# A minibinder for a MobA-like NTP transferase domain-containing protein

Our target is a MobA-like NTP transferase domain-containing protein. The site of interest centres on a β-strand, together with the loops and helices that flank it.

Here is the target sequence: MSTPELFVSAILTSAGESTRMGSPKPLLAWRDTTLIEYQIGCLLEGGASEVIVVLGHRAGDIVQHVKGDNVGCVVNPRYREGRSTSVVVGIEAVSSSSQAVMLLAIDQPRTPEIVSQIVEAHVSSDAVITSPRYVGHGGHPLIFSASLKPELMSISEERHGIREVFERHRDAVLELPLDDPMIRLDFNTPTEYEEARLRYGA

And here is the starting minibinder, 73 residues long: GIKIKIEFEDKKNDKGEDYQLFSLWIYKTDEESEENFWFGYEFVADPDNEEEVLKLFLKKVKEQLEKVLEKLQ

Structure prediction before any mutation:
């Protein structure tokens, strides 16, 4: 028996300058390919019906790696104003058929199995937000039902971005326990990247 | 004035491999710069199947233009 299918639009935010890394995060190696190609494949294999990649800094250098029939790329002219602008631009680009939006950042590599578990949990519930939790701590990706798209399009850095929407709907959040610390992984420096790569992305 | 640019470009990646870049840009003025646009959409296509690539491009552009119109209302 299969769960009912839901059209899930993944938004992969990849617009930042990667200042602390000294090189563009999307082009870093991960497994057998670039991090951006890996992330797109992971989201699709994990259950996304489409992936919208939000680029900004060095979009022209990165776009060559954004491939796939169900993959599109939008360029955020306001990427220097904060991550909230990239989420807004991504939400504006999702398919009109979208029933849920999944948010993940380029520096948050996961596995298709992790993504699949989160998608399946959201599809099988009445929750408007699904949030994976490792030992009580929030992780990513997050999934929002499409009913929340107007609120997501109204976020700003001044109102703490996505946290504002999450807090407004706390009573309708599915907190999904996952015993996998990878759901909290991110990296911002070469040392953090290399440690993560050796553990998860070699 | 406002400039709308719809392009198909044959390009080479960093390894010298061919790819096709399809793009739709809506610039605020004639100056085409990363800071001077309202909307930018791009995708990469496989050069081996031009008809299917064109159909996919037209479908994606139509969908994105509809969303731009919605924002202007």

Every structure and every effect on binding comes from computational prediction, with nothing measured.

The binder has three strands and a helix, and in its starting form it cannot be placed on the target with any certainty. Each candidate makes one substitution in the best design so far, which we will call the incumbent, and is judged against it.

## The start of the helix and the third strand

We begin near the start of the binder's helix. Due to E52K, the predicted interaction is greatly reinforced. The binder now takes up a definite position, with K52 forming a salt bridge to the target's D69. The original glutamate would presumably have repelled that aspartate, so reversing the charge may both remove a penalty and add an attraction. This candidate becomes the incumbent.

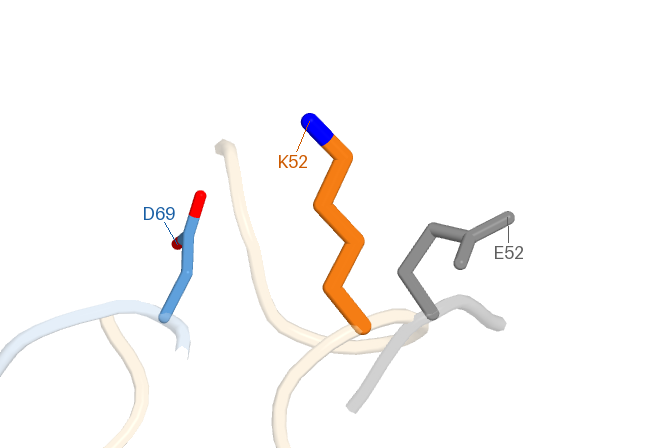
E52K beside target D69, with the old binder laid onto the new pose; in the close-ups, the old side chain is gray, the new one orange and target residues blue. Dashes in these pictures mark polar contacts in a single prediction; only those that persist from model to model count as bonds in the text.

Now to the binder's third strand. The modelled interaction between the target and the F43N variant suffers badly. In the incumbent, F43 rests against the target's V71 and G72, whereas with asparagine the binder has no reliable placement. A small polar amide is probably a poor cover for this patch of strand. We keep phenylalanine.

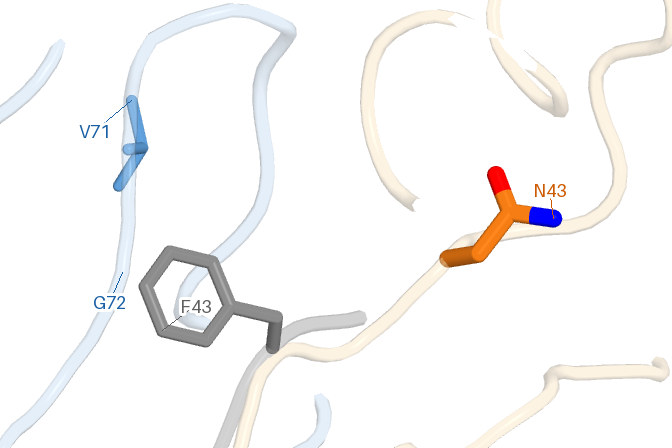
F43N near target V71 and G72, with the variant laid onto the earlier design's pose.

Were the binder to take on F43R, the expected result would be a large loss of binding. Again, the phenylalanine's contact with target V71 and G72 gives way to an uncertain complex. Arginine has plenty of length, so the two candidates together suggest that polarity is the trouble here.

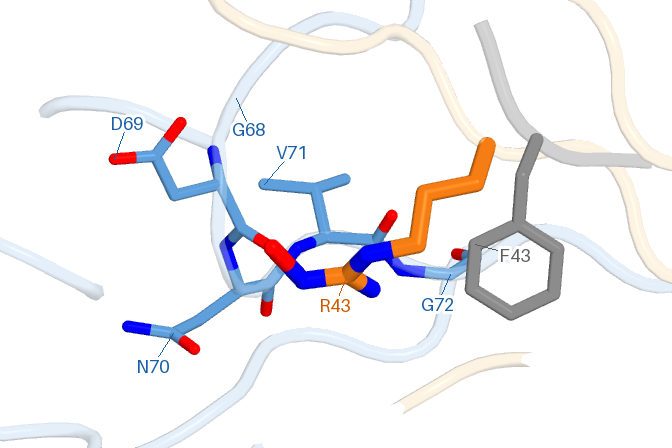
F43R alongside the target stretch from G68 to G72.

## Along the helix

In the K59T variant, predicted recognition of the target is much poorer. The binder's K59 only grazes target S97, yet threonine leaves the binder without a settled position. So faint a contact does not explain the result, although β-branched threonine is generally less comfortable in a helix. Lysine stays.

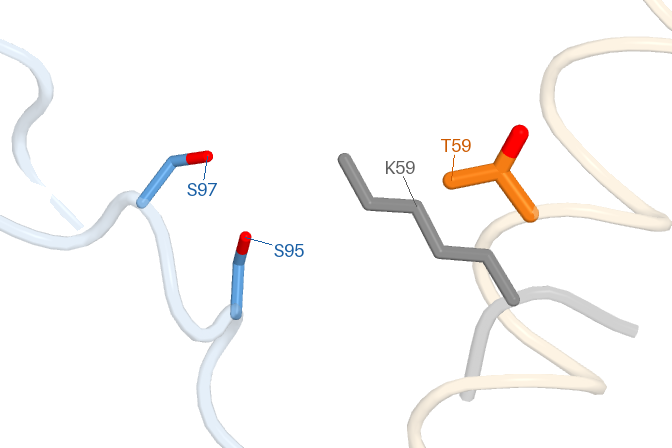
K59T with target S95 and S97.

One turn along, the binder is altered by E63Y. Its computed grip on the target is thereby loosened a great deal. E63 lies against target S96 and hydrogen-bonds to both its backbone and its side chain. With tyrosine, no dependable complex emerges, perhaps because the large ring cannot fit so close to that loop. The incumbent stands.

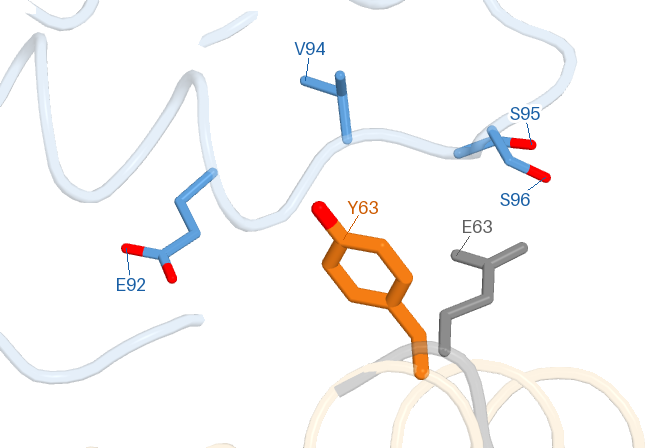
E63Y with target E92, V94, S95 and S96.

With K67E introduced, the predicted affinity of the binder for the target falls sharply. K67, farther down the helix, donates a hydrogen bond to the backbone of target E92. Glutamate cannot do that, and it would bring negative charge toward an acidic residue, which may be why this candidate finds no clear docking position.

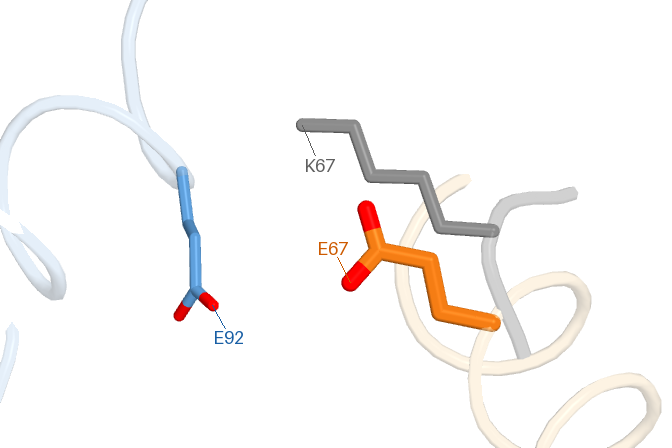
K67E beside target E92.

Due to K60M, in the middle of the helix, the modelled interaction is severely undermined. The binder's K60 does two jobs: it forms a salt bridge with target E50 and a hydrogen bond to the backbone of target A93. Methionine has a similar reach but can do neither, and the binder's placement becomes uncertain. That points to the lysine's charged tip as the useful part, and K60 is retained.

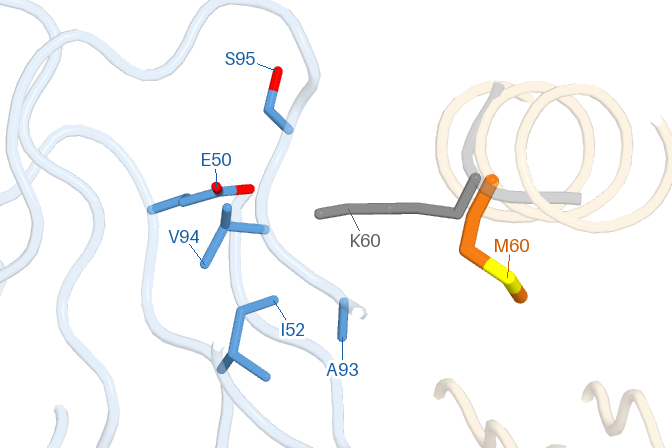
K60M among target E50, I52, A93, V94 and S95.

## Strand and helix side by side

Back on the third strand, the computed interaction between the target and the F39H variant suffers heavily. F39 leans on target E92, while histidine makes no lasting contact, and the whole binder shifts. Binder L21, Y41 and V44 pick up contacts with target V63, G72 and V66, respectively. Meanwhile, binder Y41 leaves target A93, F43 leaves target G72, and N49 loses its hydrogen bond to target D69. The phenyl ring seems to help seat the strand, and we keep it.

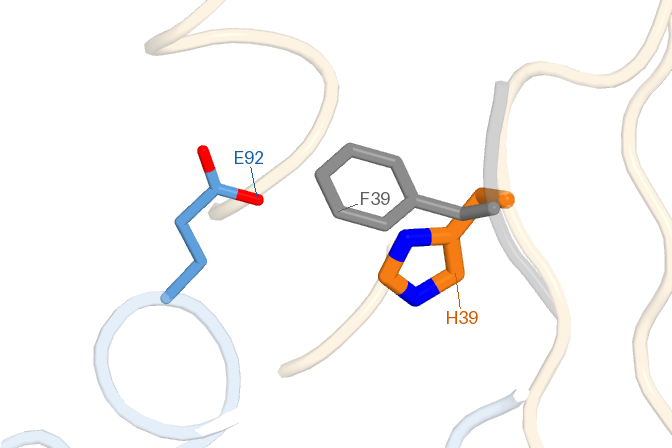
F39H beside target E92.

Were the binder to take on L56N, in its helix, the predicted result would be an improvement in binding. Leucine simply sits against target N70. Asparagine hydrogen-bonds to that residue and to the backbone of target D69, and elsewhere binder N13 comes to touch target Q64. An amide plausibly suits this polar loop better than a hydrocarbon does. The new incumbent carries E52K and L56N.

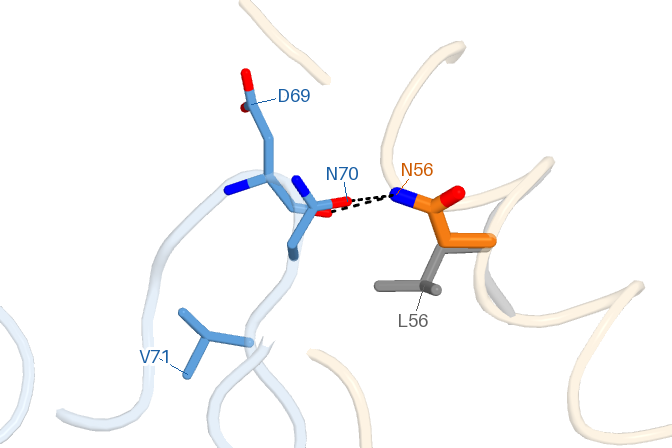
L56N with target D69, N70 and V71.

In the K60W variant, modelled recognition of the target is far poorer. Tryptophan settles against target I52 and A93 but gives up the salt bridge to E50 and the hydrogen bond to A93. Binder K71 gains a salt bridge with target E92, while binder D14 and Y41 lose their packing against target Q64 and A93, and N56 loses its hydrogen bond to target N70. The added bulk apparently cannot repay those losses, and the candidate is set aside.

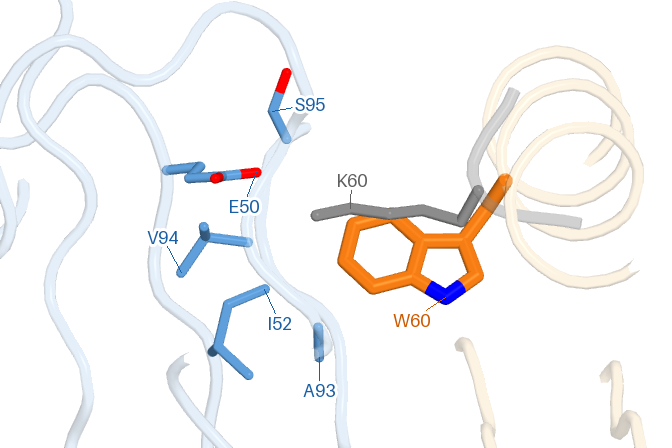
K60W among target E50, I52, A93, V94 and S95.

Next, the binder is altered by E42Y, on the third strand. Its predicted grip on the target is thereby loosened. Both residues touch target V63 and share a backbone-to-backbone hydrogen bond with target C73, and tyrosine adds packing against C73 and V75. Elsewhere, though, binder D14 and E63 no longer nestle against target Q64 and S95. Fitting the ring may disturb more than it contributes, so glutamate stays.

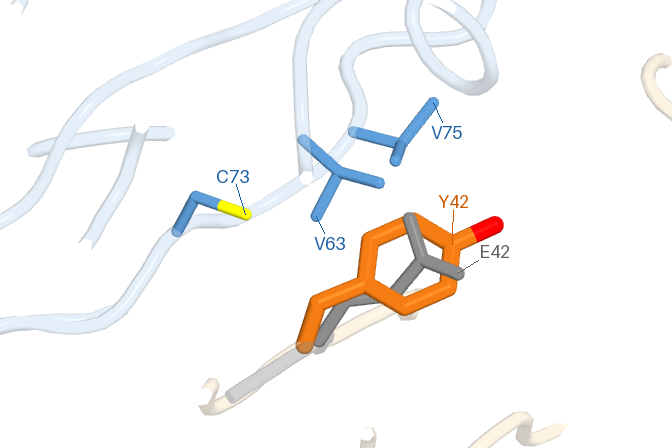
E42Y with target V63, C73 and V75.

With K67E introduced again, now alongside N56, the expected affinity of the binder for the target falls steeply. In this incumbent, K67 holds target E92 through a salt bridge as well as the backbone hydrogen bond. Glutamate hardly reaches E92, as we might expect of two like charges. We keep the lysine.

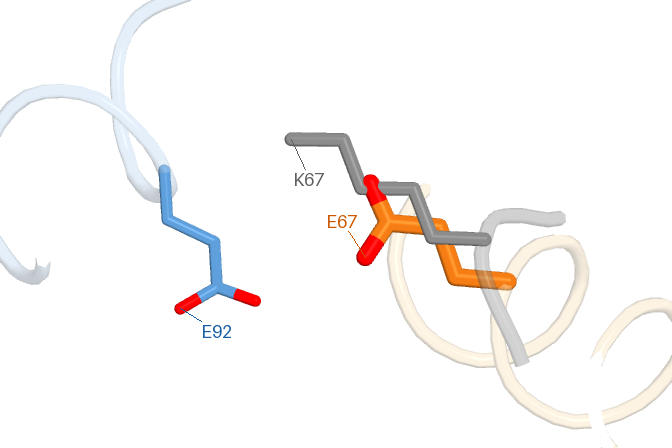
K67E and target E92 in close-up.

Due to K60L, the computed interaction is strongly undermined. Leucine merely brushes target A93, replacing neither the lysine's hydrogen bond there nor its salt bridge to target E50. Binder E63 also slips away from target S95. Once more, a hydrophobic side chain seems unable to stand in for the charged one.

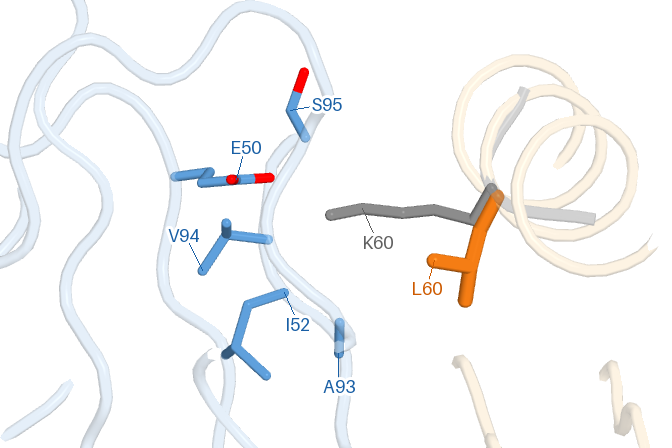
K60L among target E50, I52, A93, V94 and S95.

## The third strand and the loop beyond it

The predicted interaction between the target and the F43M variant benefits greatly. In the incumbent, F43 touches target G72, whereas methionine lies against N70 and V71. Other contacts rearrange too: binder E9 gains a salt bridge with target R58, W25 meets that same arginine, and Y41 reaches target G72. In exchange, binder E42 loses contact with target V63, and N56 loses its hydrogen bond to target N70.

Recall how asparagine and arginine fare here. Methionine remains nonpolar but is slimmer and more flexible than phenylalanine, which may let the binder's sheet settle more favorably. F43M joins E52K and L56N in the incumbent.

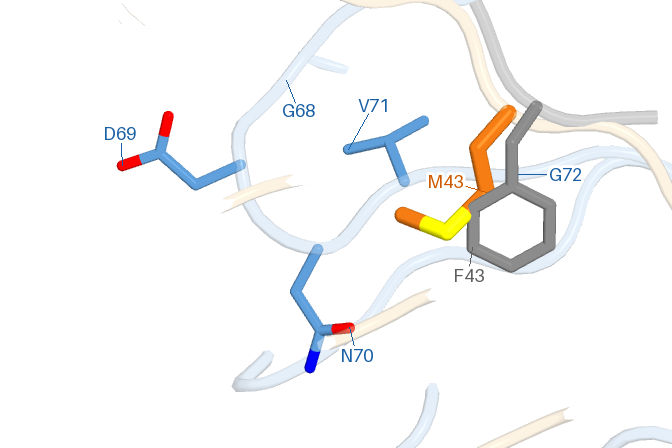
F43M alongside the target stretch from G68 to G72.

Were the binder to take on D46M, in the loop after that strand, the expected result would be essentially no change in binding. Aspartate forms a salt bridge with target K67, and methionine rests against that same lysine. Either the two contacts are worth about the same or this position contributes little. The incumbent keeps D46.

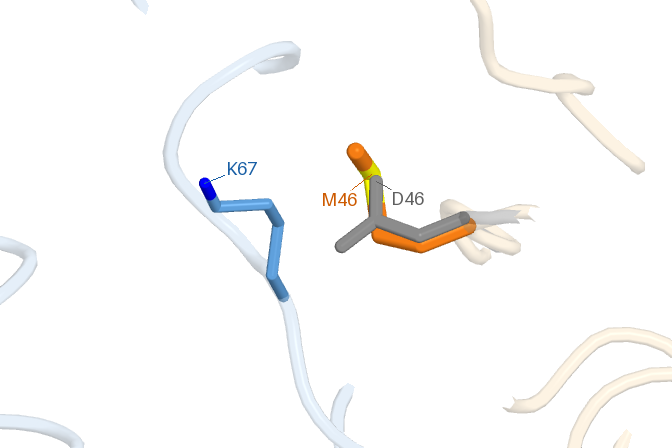
D46M beside target K67.

## The middle of the helix

In the E63H variant, predicted recognition of the target is intact, at about the incumbent's level. Glutamate touches target S95 and S96 and hydrogen-bonds to S96, while histidine keeps only the packing against S96. Those hydrogen bonds therefore look dispensable in this design. Tyrosine's poor showing may reflect its greater size, or the earlier binder that carries it. E63 stays.

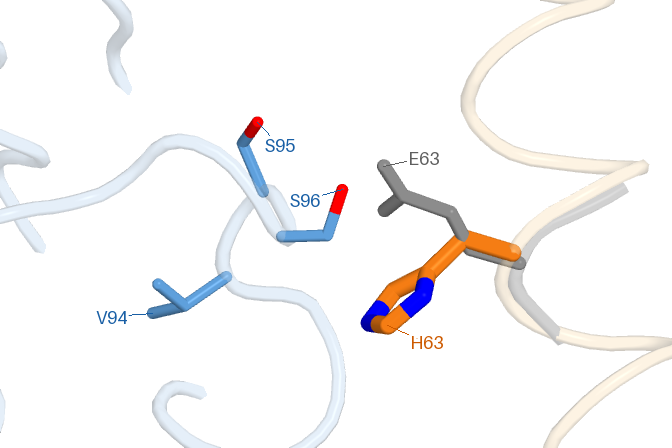
E63H with target V94, S95 and S96.

The binder is altered by K60Y. Its modelled grip on the target is thereby loosened. Tyrosine lies against target A93 and preserves the hydrogen bond to its backbone, but the salt bridge to target E50 is gone. Binder N56 regains its hydrogen bond to target N70, while binder E9 and W25 part from target R58, and F39 from target E92. Every replacement tried for K60 lacks its positive charge, which is the likeliest common cause of their losses. The incumbent is unchanged.

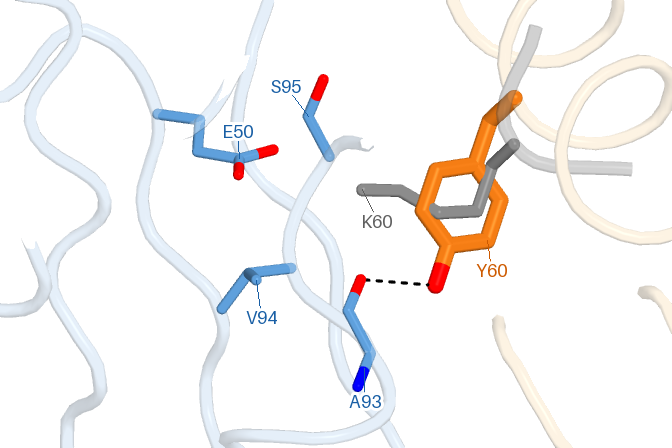
K60Y with target E50, A93, V94 and S95.

## The whole interface

The best design overall carries F43M, E52K and L56N. It has a confidently modelled interface and is predicted to bind far better than the starting design.

Here is its sequence: GIKIKIEFEDKKNDKGEDYQLFSLWIYKTDEESEENFWFGYEMVADPDNEEKVLKNFLKKVKEQLEKVLEKLQ

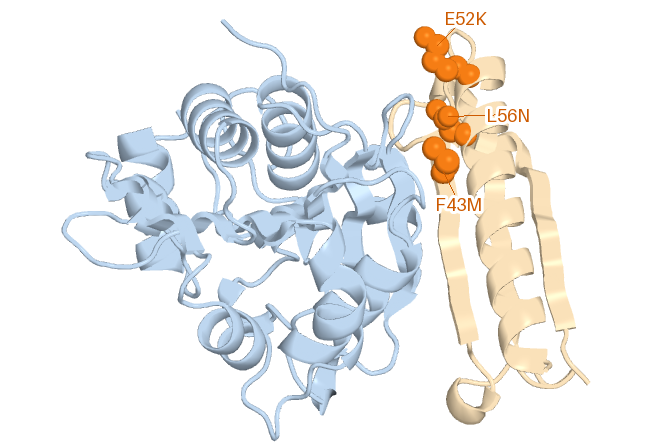
The whole final complex, with the target pale blue, the binder pale orange and the side chains that differ from the start as orange spheres.

So what does this target want from a binder? The predictions favor a strand that pairs with the target's own, here through backbone hydrogen bonds from binder G40 and E42 to target V75 and C73. Along that strand, they favor phenylalanine at binder position 39 and a flexible, nonpolar methionine at 43, with Y41 packed between them. Glutamates at binder positions 9 and 42 meet target R58.

On the binder's helix, the predictions favor lysines at 52, 60 and 67, facing target D69, E50 and E92, and a hydrogen-bonding asparagine at 56. There is some latitude at binder position 63, which accepts histidine, and at loop position 46, which accepts methionine.

In the binder, they argue against glutamate at 52 or 67, hydrophobic or aromatic replacements at 60, polar or charged side chains at 43, histidine at 39, threonine at 59 and tyrosine at 42 or 63. Above all, they favor nonpolar packing along the target's strand, with positive charges placed to meet the acidic residues around it.